Side-chain swaps in a minibinder against an S24 family peptidase

The target, an S24 family peptidase from Enterobacterales: MVELIESSFNLPRGWMDGITGNIDIEREPVEDSPQMPYVIEVLDAQASAGPGCIVSSEVDETVNSITYDSAGALRLFGNRPAEHIKVITVSGDSMSGTIETGDYIFVDVSKDYFEGDGIYVFSFKGAVLVKRLQFTANGLLVHSDNSKYADWTIGESHEQYLKIIGRVIYSHSVKRFV

The starting binder, 63 residues long: MRRRRRRERRREEELEELLKNFAFFKRFFLRGYEKSGGNEKIYEQFRRYEAFFAAAAARIIAQ

Predicted complex (target, then binder):
């Protein structure tokens, strides 16, 4: 116990035994957090779109990572911790016009609740979807930005099948010219 | 008389469905409000949706 505490706080040996050092009062707060890299995980898009769910076991299948310097991270993610951001690839065209097939979407998975109209990743009856959600007098409207797809509504009787996974912050499109 | 009772029954069914959706909406937003630590922006959106439900109820009652 004592040794674990001393190693965890980088304290001088014997600090817990009542030895009073000149400068062992407490560890100073981290003052220079911009020096730490901001690393976010890119998840296996196929595993996320397989049986139609992003589950913790499949979400833990990281296939890559993206590193940002502190200035870039602040511009893109604000004060969000890196561990809250997951990146997946969109498979399908139901959000075309806004999010194209093959785009990367950046998802804040700490927002596993509805915080207002927006684009969410959520599960419904075991299927994982990326759609625009909006509450209406008729229930939770599930809107596909691609007009080829019909809107539908989640009502009170189906609330138990709905689980918000995260809120889409933005997307990153790749256009190839060669 | 029969048509009036049928219209009244239909209106009651519409209002009941609206109230179920409002209850769902309240639970959904309260869950989000609690998880966010009392985020005022979520509360503001709650008030906006509450107004939508109130207007929908008024239209059903006025039929």
């Amino acid at each position: 116990m004592v040794e674990l505490i001393e190693s965890s706080f980088n304290l001088p040996r014997g600090w817990m035994d009542g030895i009073t050092g000149n400068i062992d009062i407490e560890r100073e707060p981290v003052e220079d957090s911009p020096q730490m890299p901001y690393v976010i995980e890119v998840l296996d898009a196929q595993a996320s779109a397989g049986p139609g769910c992003i589950v913790s076991s499949e979400v833990d299948e990281t296939v890559n990572s993206i590193t940002y310097d502190s200035a870039g991270a602040l511009r893109l993610f604000g004060n969000r911790p890196a561990e809250h951001i997951k990146v997946i690839t969109v498979s399908g065209d139901s959000m075309s016009g806004t999010i194209e097939t093959g785009d990367y979407i950046f998802v804040d998975v700490s927002k596993d609740y509805f915080e207002g109209d927006g684009i969410y990743v959520f599960s419904f009856k075991g299927a994982v979807l990326v759609k625009r959600l909006q509450f209406t007098a008729n229930g939770l409207l599930v809107h596909s930005d691609n007009s080829k797809y019909a809107d539908w509504t989640i009502g009170e009787s189906h609330e138990q099948y709905l689980k918000i996974i995260g809120r889409v912050i933005y997307s990153h499109s790749v256009k190839r010219f060669v | 008389m029969r048509r009036r009772r049928r219209r009244e029954r239909r209106r009651e069914e519409e209002l009941e469905e609206l109230l179920k959706n409002f209850a769902f909406f309240k639970r959904f937003f309260l869950r989000g409000y609690e998880k966010s630590g009392g985020n005022e922006k979520i509360y503001e959106q709650f008030r906006r949706y509450e107004a939508f439900f109130a207007a929908a109820a008024a239209r059903i009652i006025a039929q």

The site centers on the target's Phe135, a strand residue that forms a hydrophobic patch with Phe114, Leu140 and Leu162. Beside it runs a loop from Thr136 to Gly139, and around it lie the acidic Asp112, Asp117, Glu156 and Glu159. The binder meets this surface with two helices. Below, residues numbered above 100 are the target's, and the rest are the binder's.

Every structure and outcome here is a computed prediction, untested by experiment. Each candidate is built on the best design so far, called the baseline, and compared with it.

1. Problem: True or false: F52M would cost the binder some predicted binding? Solution: False; it is predicted to gain binding. On the binder's second helix, Phe52 has no steady contact with the target, whereas Met52 rests against Thr136. The flexible methionine may reach a surface that the rigid ring cannot. Met52 joins the baseline.

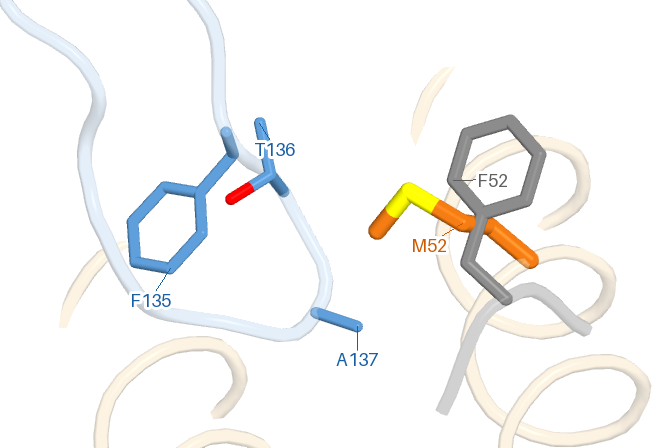
F52M beside target Phe135, Thr136 and Ala137, with the old side chain gray, the new one orange and target residues blue. Throughout, dashed lines are the polar contacts of just the one model drawn; only those that persist from model to model count as bonds in the text.

2. Problem: Do Y49F and M52L together weaken the modelled interaction? Solution: Yes, it is predicted to weaken. Tyr49, on the second helix, hydrogen bonds to target Asp117 and touches Phe114, Gly116 and Phe135. Phe49 lacks the hydroxyl and keeps only Phe135, while Leu52 gives up Thr136 and just grazes Ala137. Either loss could be responsible, and neither swap is kept.

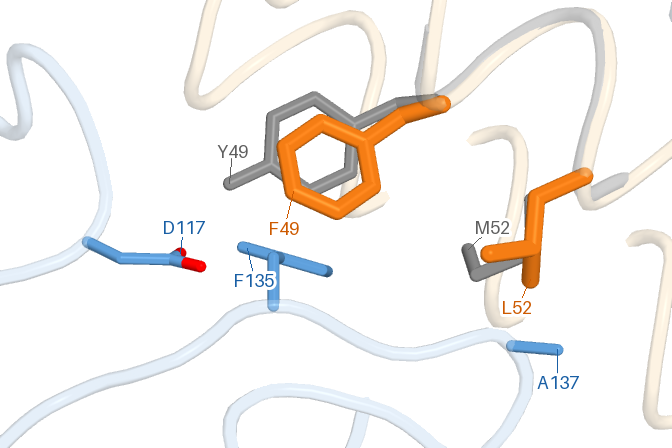
Y49F and M52L near target Asp117, Phe135 and Ala137, with the old binder overlaid on the new pose.

3. Problem: Following N21T and F24K, how does the binder compare with the baseline? Solution: It is predicted to bind far worse. On the baseline's first helix, Asn21 hydrogen bonds to the backbone of target Ala137, and Phe24 lies against Phe135, Ile154 and their surroundings. The candidate cannot be placed reliably on the target, so its contacts are unknown and neither swap can be singled out. Both are dropped.

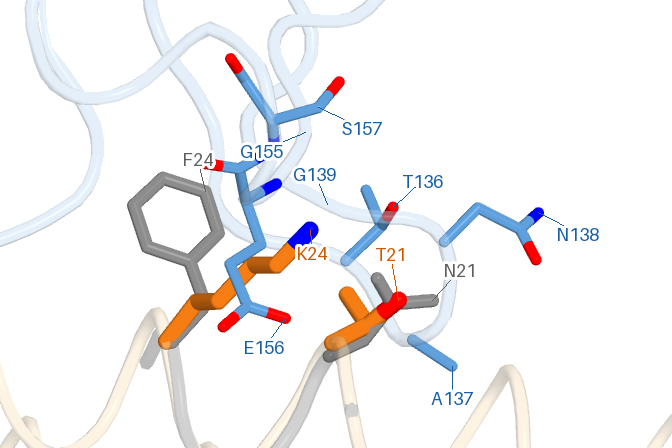
N21T and F24K superimposed on the earlier pose, near target Thr136 to Gly139 and Gly155 to Ser157.

4. Problem: If Q45Y were adopted, would it be worth keeping? Solution: Not especially; predicted binding barely changes. Gln45, on the second helix, only brushes target Glu115 and Gly116. The larger tyrosine makes fuller contact with both, but covering this polar loop seems to earn little. Gln45 stays.

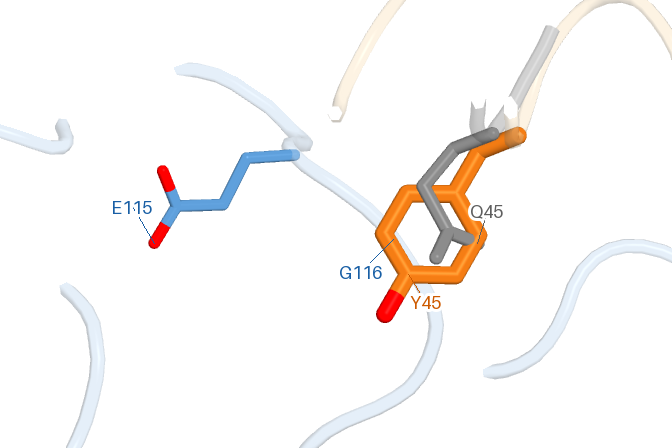
Q45Y next to target Glu115 and Gly116.

5. Problem: Does Y49P favor or disfavor binding? Solution: It strongly disfavors binding in the prediction. Pro49 holds none of the tyrosine's contacts, including the hydrogen bonds to target Asp117, and binder Met52 loses Thr136. Proline also lacks the backbone NH that a helix relies on, so it may distort the second helix. The swap is discarded.

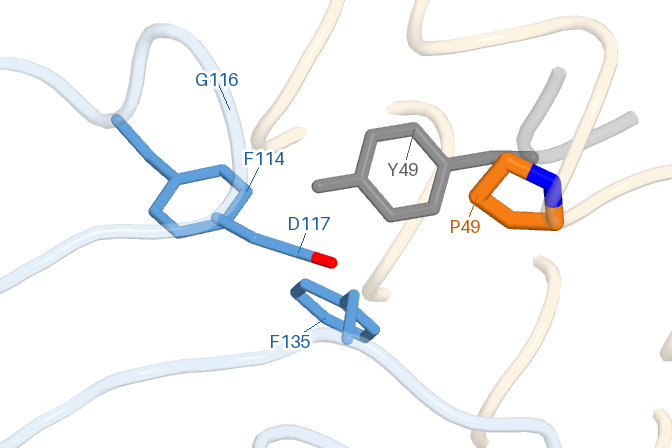
Y49P with target Phe114, Gly116, Asp117 and Phe135.

6. Problem: True or false: L18Q with F25I would cost the binder some predicted binding? Solution: True, and the predicted loss is large. On the first helix, Gln18 trades leucine's contact with target Ala137 for a hydrogen bond to Asn138, while Ile25 keeps Phe135 and adds Gly139. The binder shifts, and although Phe29 gains Phe135, Phe24 loses it, Tyr49 loses a hydrogen bond to Asp117, and Met52 leaves Thr136. That disruption probably outweighs the gains. The baseline stands.

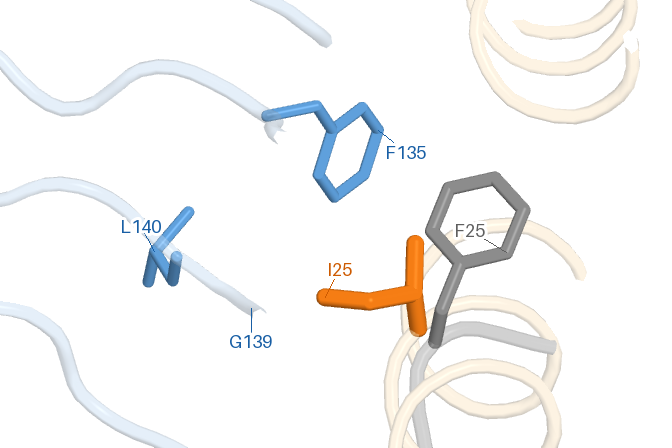
F25I near target Phe135, Gly139 and Leu140, with the old binder overlaid on the new pose.

7. Problem: Do K20R and N21M weaken the modelled interaction? Solution: Yes, it is predicted to weaken sharply. Position 20 hardly reaches target Glu156 with either side chain. Met21 touches Asn138 and Gly139 but cannot make asparagine's hydrogen bond to Ala137, and binder Leu18 loses Ala137 too. The contacts point toward position 21, though the pair does not isolate it. Neither swap is kept.

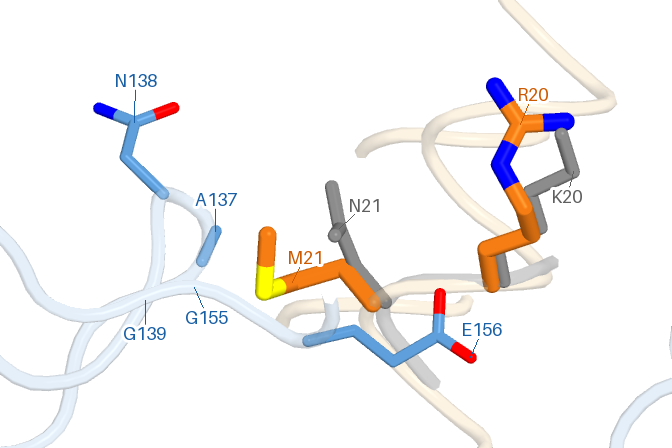
K20R and N21M near target Ala137, Asn138, Gly139 and Glu156, with the old binder overlaid on the new pose.

8. Problem: Following F53L, how does the binder compare with the baseline? Solution: It is expected to bind worse. Both side chains reach from the second helix to target Ala137, and binder Gln45 even gains contact with Gly116. The contacts do not explain the decline, though a broad ring may cover the small alanine better. Phe53 stays.

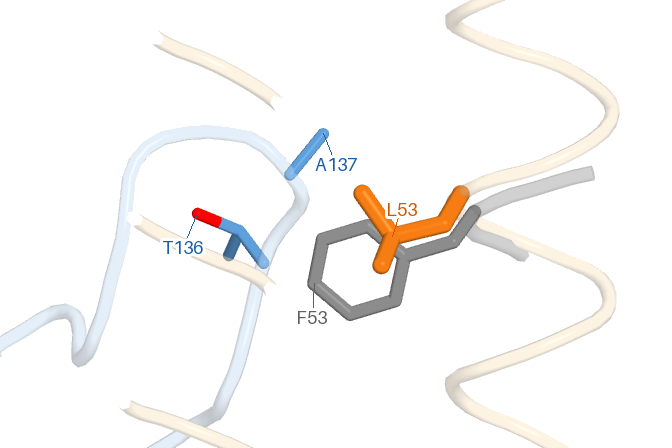
F53L beside target Thr136 and Ala137.

9. Problem: If N21R were adopted, would it be worth keeping? Solution: No, predicted binding falls steeply. Arg21 still hydrogen bonds to the backbone of target Ala137 and touches Asn138, but both it and binder Leu18 stop nestling against Ala137. The hydrogen bond alone appears insufficient, perhaps because a long, charged side chain spoils the close fit to this loop. Asn21 stays.

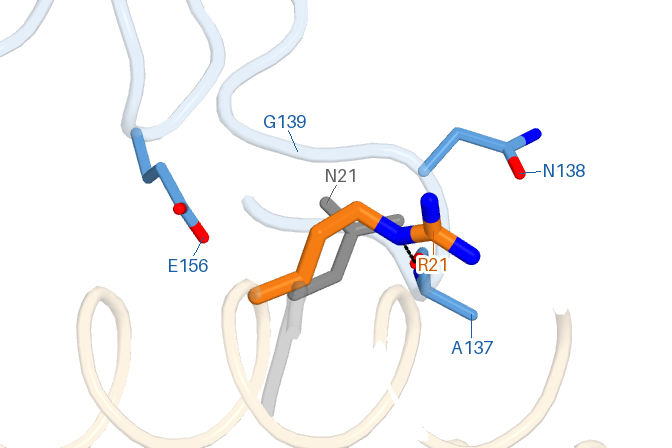
N21R with target Ala137, Asn138, Gly139 and Glu156.

10. Problem: Does Y49K favor or disfavor binding? Solution: It favors binding in the prediction. Lys49 gives up the tyrosine's contacts with target Phe114 and Gly116, but forms a salt bridge with Asp117 and a hydrogen bond to the backbone of Phe135, which it still lies against. Binder Phe29 also reaches Phe135. A positive charge seems to suit this acidic spot better than a hydroxyl does. Lys49 joins Met52 in the baseline.

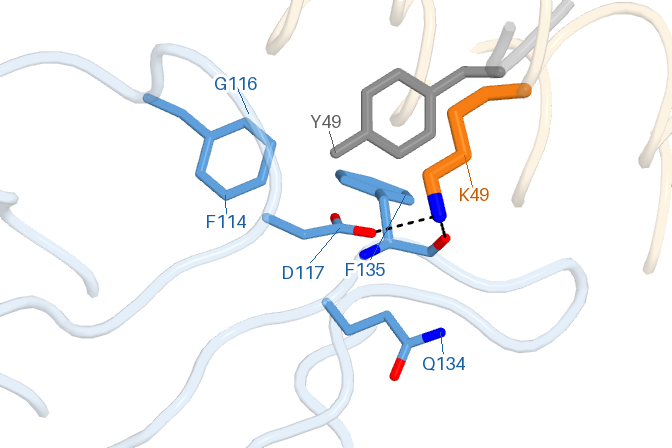
Y49K among target Phe114, Gly116, Asp117, Gln134 and Phe135.

11. Problem: True or false: F53H would cost the binder some predicted binding? Solution: True, binding is predicted to drop. His53 still meets target Ala137, and binder Asn21 adds a hydrogen bond to the backbone of Asn138, so no lost contact accounts for it. A smaller, more polar ring may be a poorer partner for alanine's methyl group. The swap is dropped.

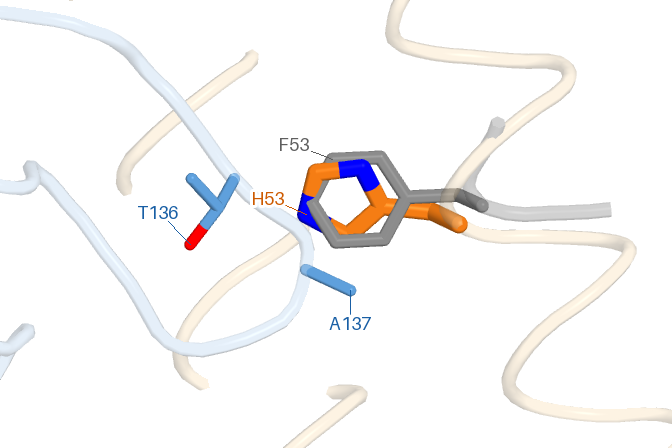
F53H beside target Thr136 and Ala137.

12. Problem: Does F25I alone weaken the modelled interaction? Solution: Yes, it is predicted to weaken. Ile25 keeps the contact with target Phe135, but binder Phe28 loses Leu140, while Phe53 gains Thr136. Isoleucine branches close to the backbone, which may unsettle the neighboring hydrophobic packing. The baseline is unchanged.

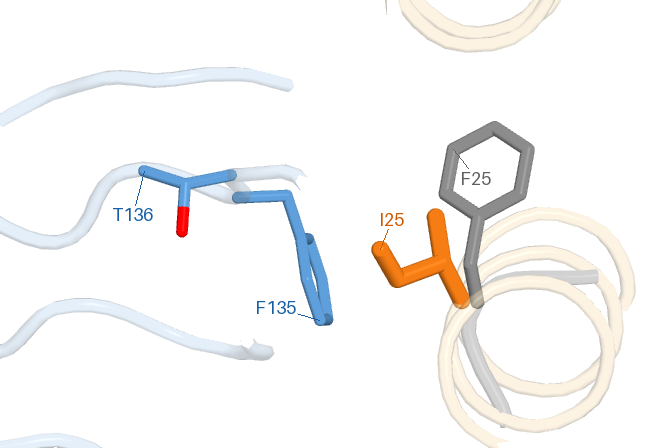
F25I near target Phe135 and Thr136, with the old binder overlaid on the new pose.

13. Problem: Following F24I, how does the binder compare with the baseline? Solution: It is predicted to bind comparably. Ile24 retains target Phe135, Gly155 and Glu156 but misses Leu140, Ile154 and Glu159. Elsewhere in the binder, Arg27 loses its salt bridge to Glu156, Phe28 exchanges Ile164 for Glu159, and Asn21 gains Gly139. The ring at position 24 appears dispensable, but the swap is not adopted.

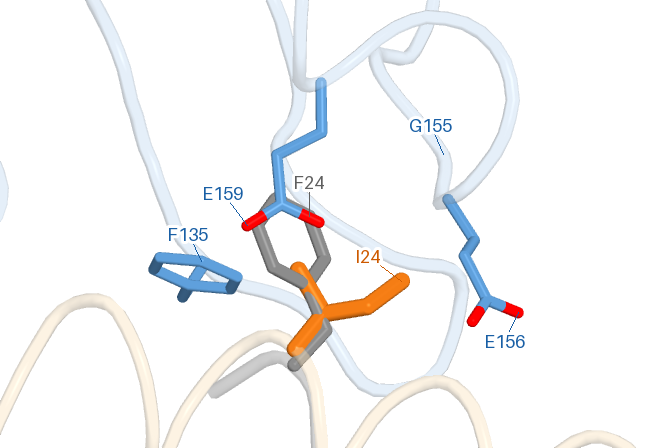
F24I near target Phe135, Gly155, Glu156 and Glu159, with the old binder overlaid on the new pose.

14. Problem: If K20N were adopted, would it be worth keeping? Solution: Not especially; computed binding hardly moves. Lysine and asparagine both merely skim target Glu156, suggesting a peripheral position. Binder Asn21 and Gln45 gain hydrogen bonds to the backbones of Asn138 and Glu115, respectively, with no evident benefit. Lys20 stays.

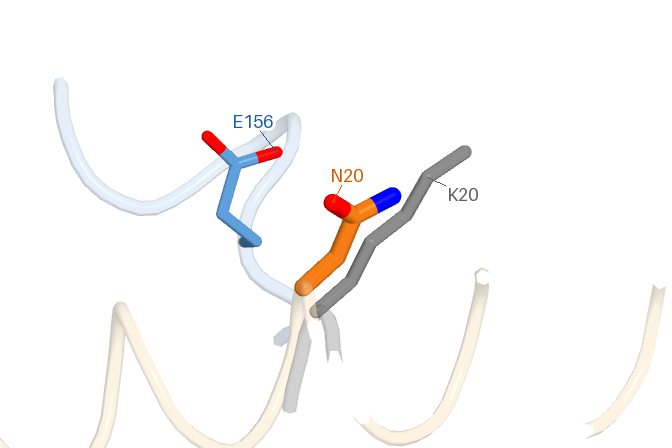
K20N next to target Glu156.

15. Problem: Does N21F favor or disfavor binding? Solution: It heavily disfavors predicted binding. Phe21 lies along target Ala137, Asn138 and Gly139 without the asparagine's hydrogen bond, and binder Phe24 loses Leu140. A bulky nonpolar ring is probably a poor match for the loop's polar backbone. The swap is discarded.

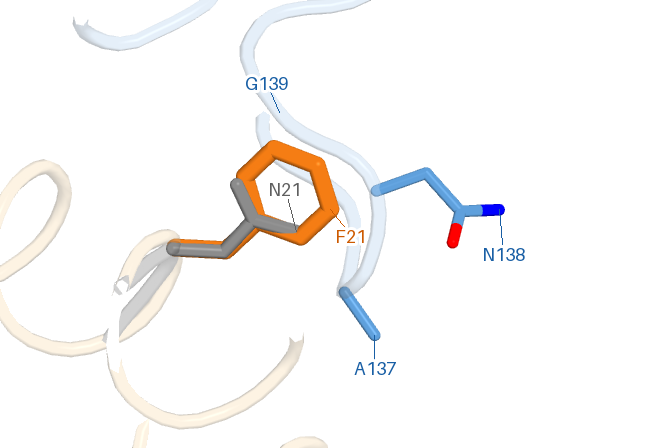
N21F near target Ala137, Asn138 and Gly139, with the old binder overlaid on the new pose.

16. Problem: True or false: F53M would cost the binder some predicted binding? Solution: True, predicted binding declines. Met53 still touches target Ala137, and binder Asn21 gains a hydrogen bond to the Asn138 backbone, so again the contacts give no reason. Together with leucine and histidine, the result suggests a preference for a large nonpolar ring. Phe53 remains.

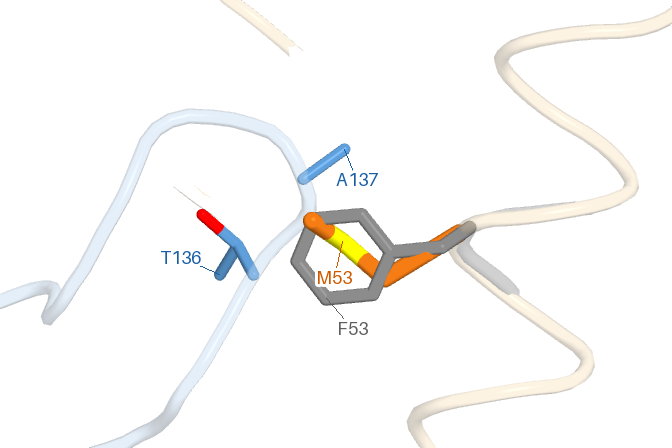
F53M beside target Thr136 and Ala137.

17. Problem: Does N21Q weaken the modelled interaction? Solution: No, it is predicted to be essentially unaffected. Gln21 keeps target Asn138 and moves its hydrogen bond from the backbone of Ala137 to that of Glu156. Binder Lys20 settles against Glu156 and Gln45 bonds to the Glu115 backbone, while Arg27 and Arg31 lose salt bridges to Glu156 and Glu159, respectively. The gains and losses may cancel. Asn21 remains.

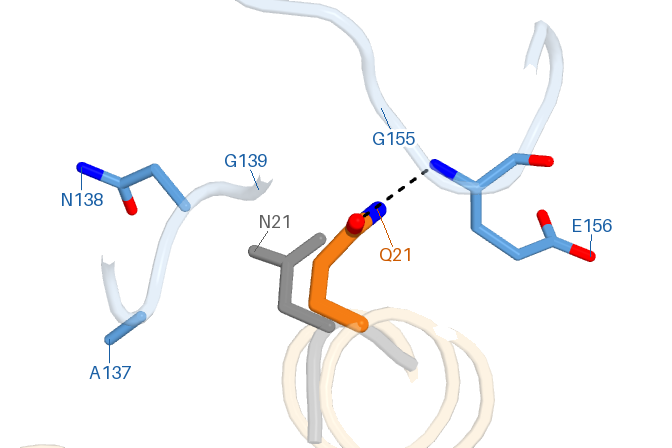
N21Q with target Ala137 to Gly139, Gly155 and Glu156.

18. Problem: Following F24L and F25L, how does the binder compare with the baseline? Solution: It is predicted to bind better. Both leucines touch target Phe135, and Leu24 keeps Gly155 and Glu159 while releasing Leu140, Ile154 and Glu156. Binder Asn21 gains Gly139, Phe53 gains Thr136 and Phe28 exchanges Ile164 for Glu159, while Arg27 loses its bridge to Glu156 and Phe29 leaves Phe135. Leucine suits helices and may let this one seat more comfortably, but neither swap can take the credit alone. Both are kept.

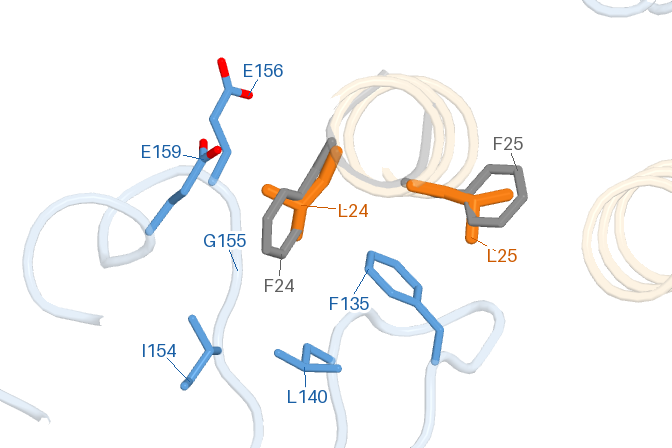
F24L and F25L near target Phe135, Leu140, Ile154 to Glu156 and Glu159, with the old binder overlaid on the new pose.

The best design overall carries F24L, F25L, Y49K and F52M. It is predicted to bind far better than the starting binder, and its interface is modelled with confidence.

Its sequence: MRRRRRRERRREEELEELLKNFALLKRFFLRGYEKSGGNEKIYEQFRRKEAMFAAAAARIIAQ

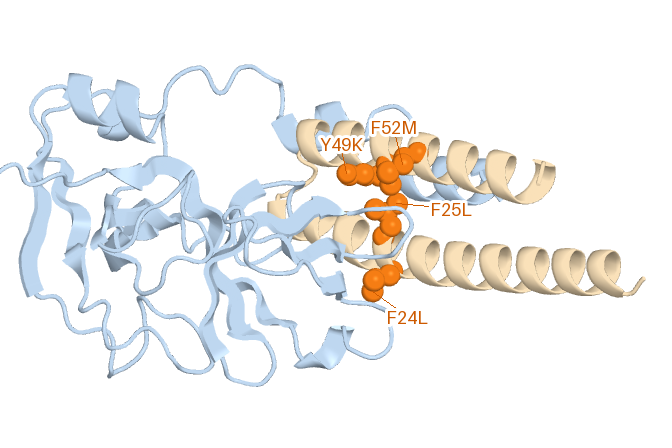
The final complex, with the target pale blue, the binder pale orange and the side chains changed from the start as orange spheres.

So what does this target want? The predictions favor hydrophobic side chains over its Phe135 patch, supplied by binder Leu24, Leu25, Phe28 and Phe29. Bigger is not always better there: paired leucines at 24 and 25 outperform phenylalanines, although isoleucine is neutral at 24 and unfavorable at 25.

Around the patch, the predictions favor lysine at binder position 49, facing target Asp117. Binder Arg27 and Lys35 make similar salt bridges to Glu159 and Asp112, though they, like Phe28 and Phe29, are never varied. Along the target's Thr136 to Gly139 loop, the preferred binder residues are methionine at 52, phenylalanine at 53 and a neutral amide, asparagine or glutamine, at 21, with Leu18 alongside Ala137.

The predictions argue against proline at 49, arginine or large hydrophobic residues at 21, and leucine, histidine or methionine at 53. The single swaps at binder positions 20 and 45 make little difference, even when they add contacts.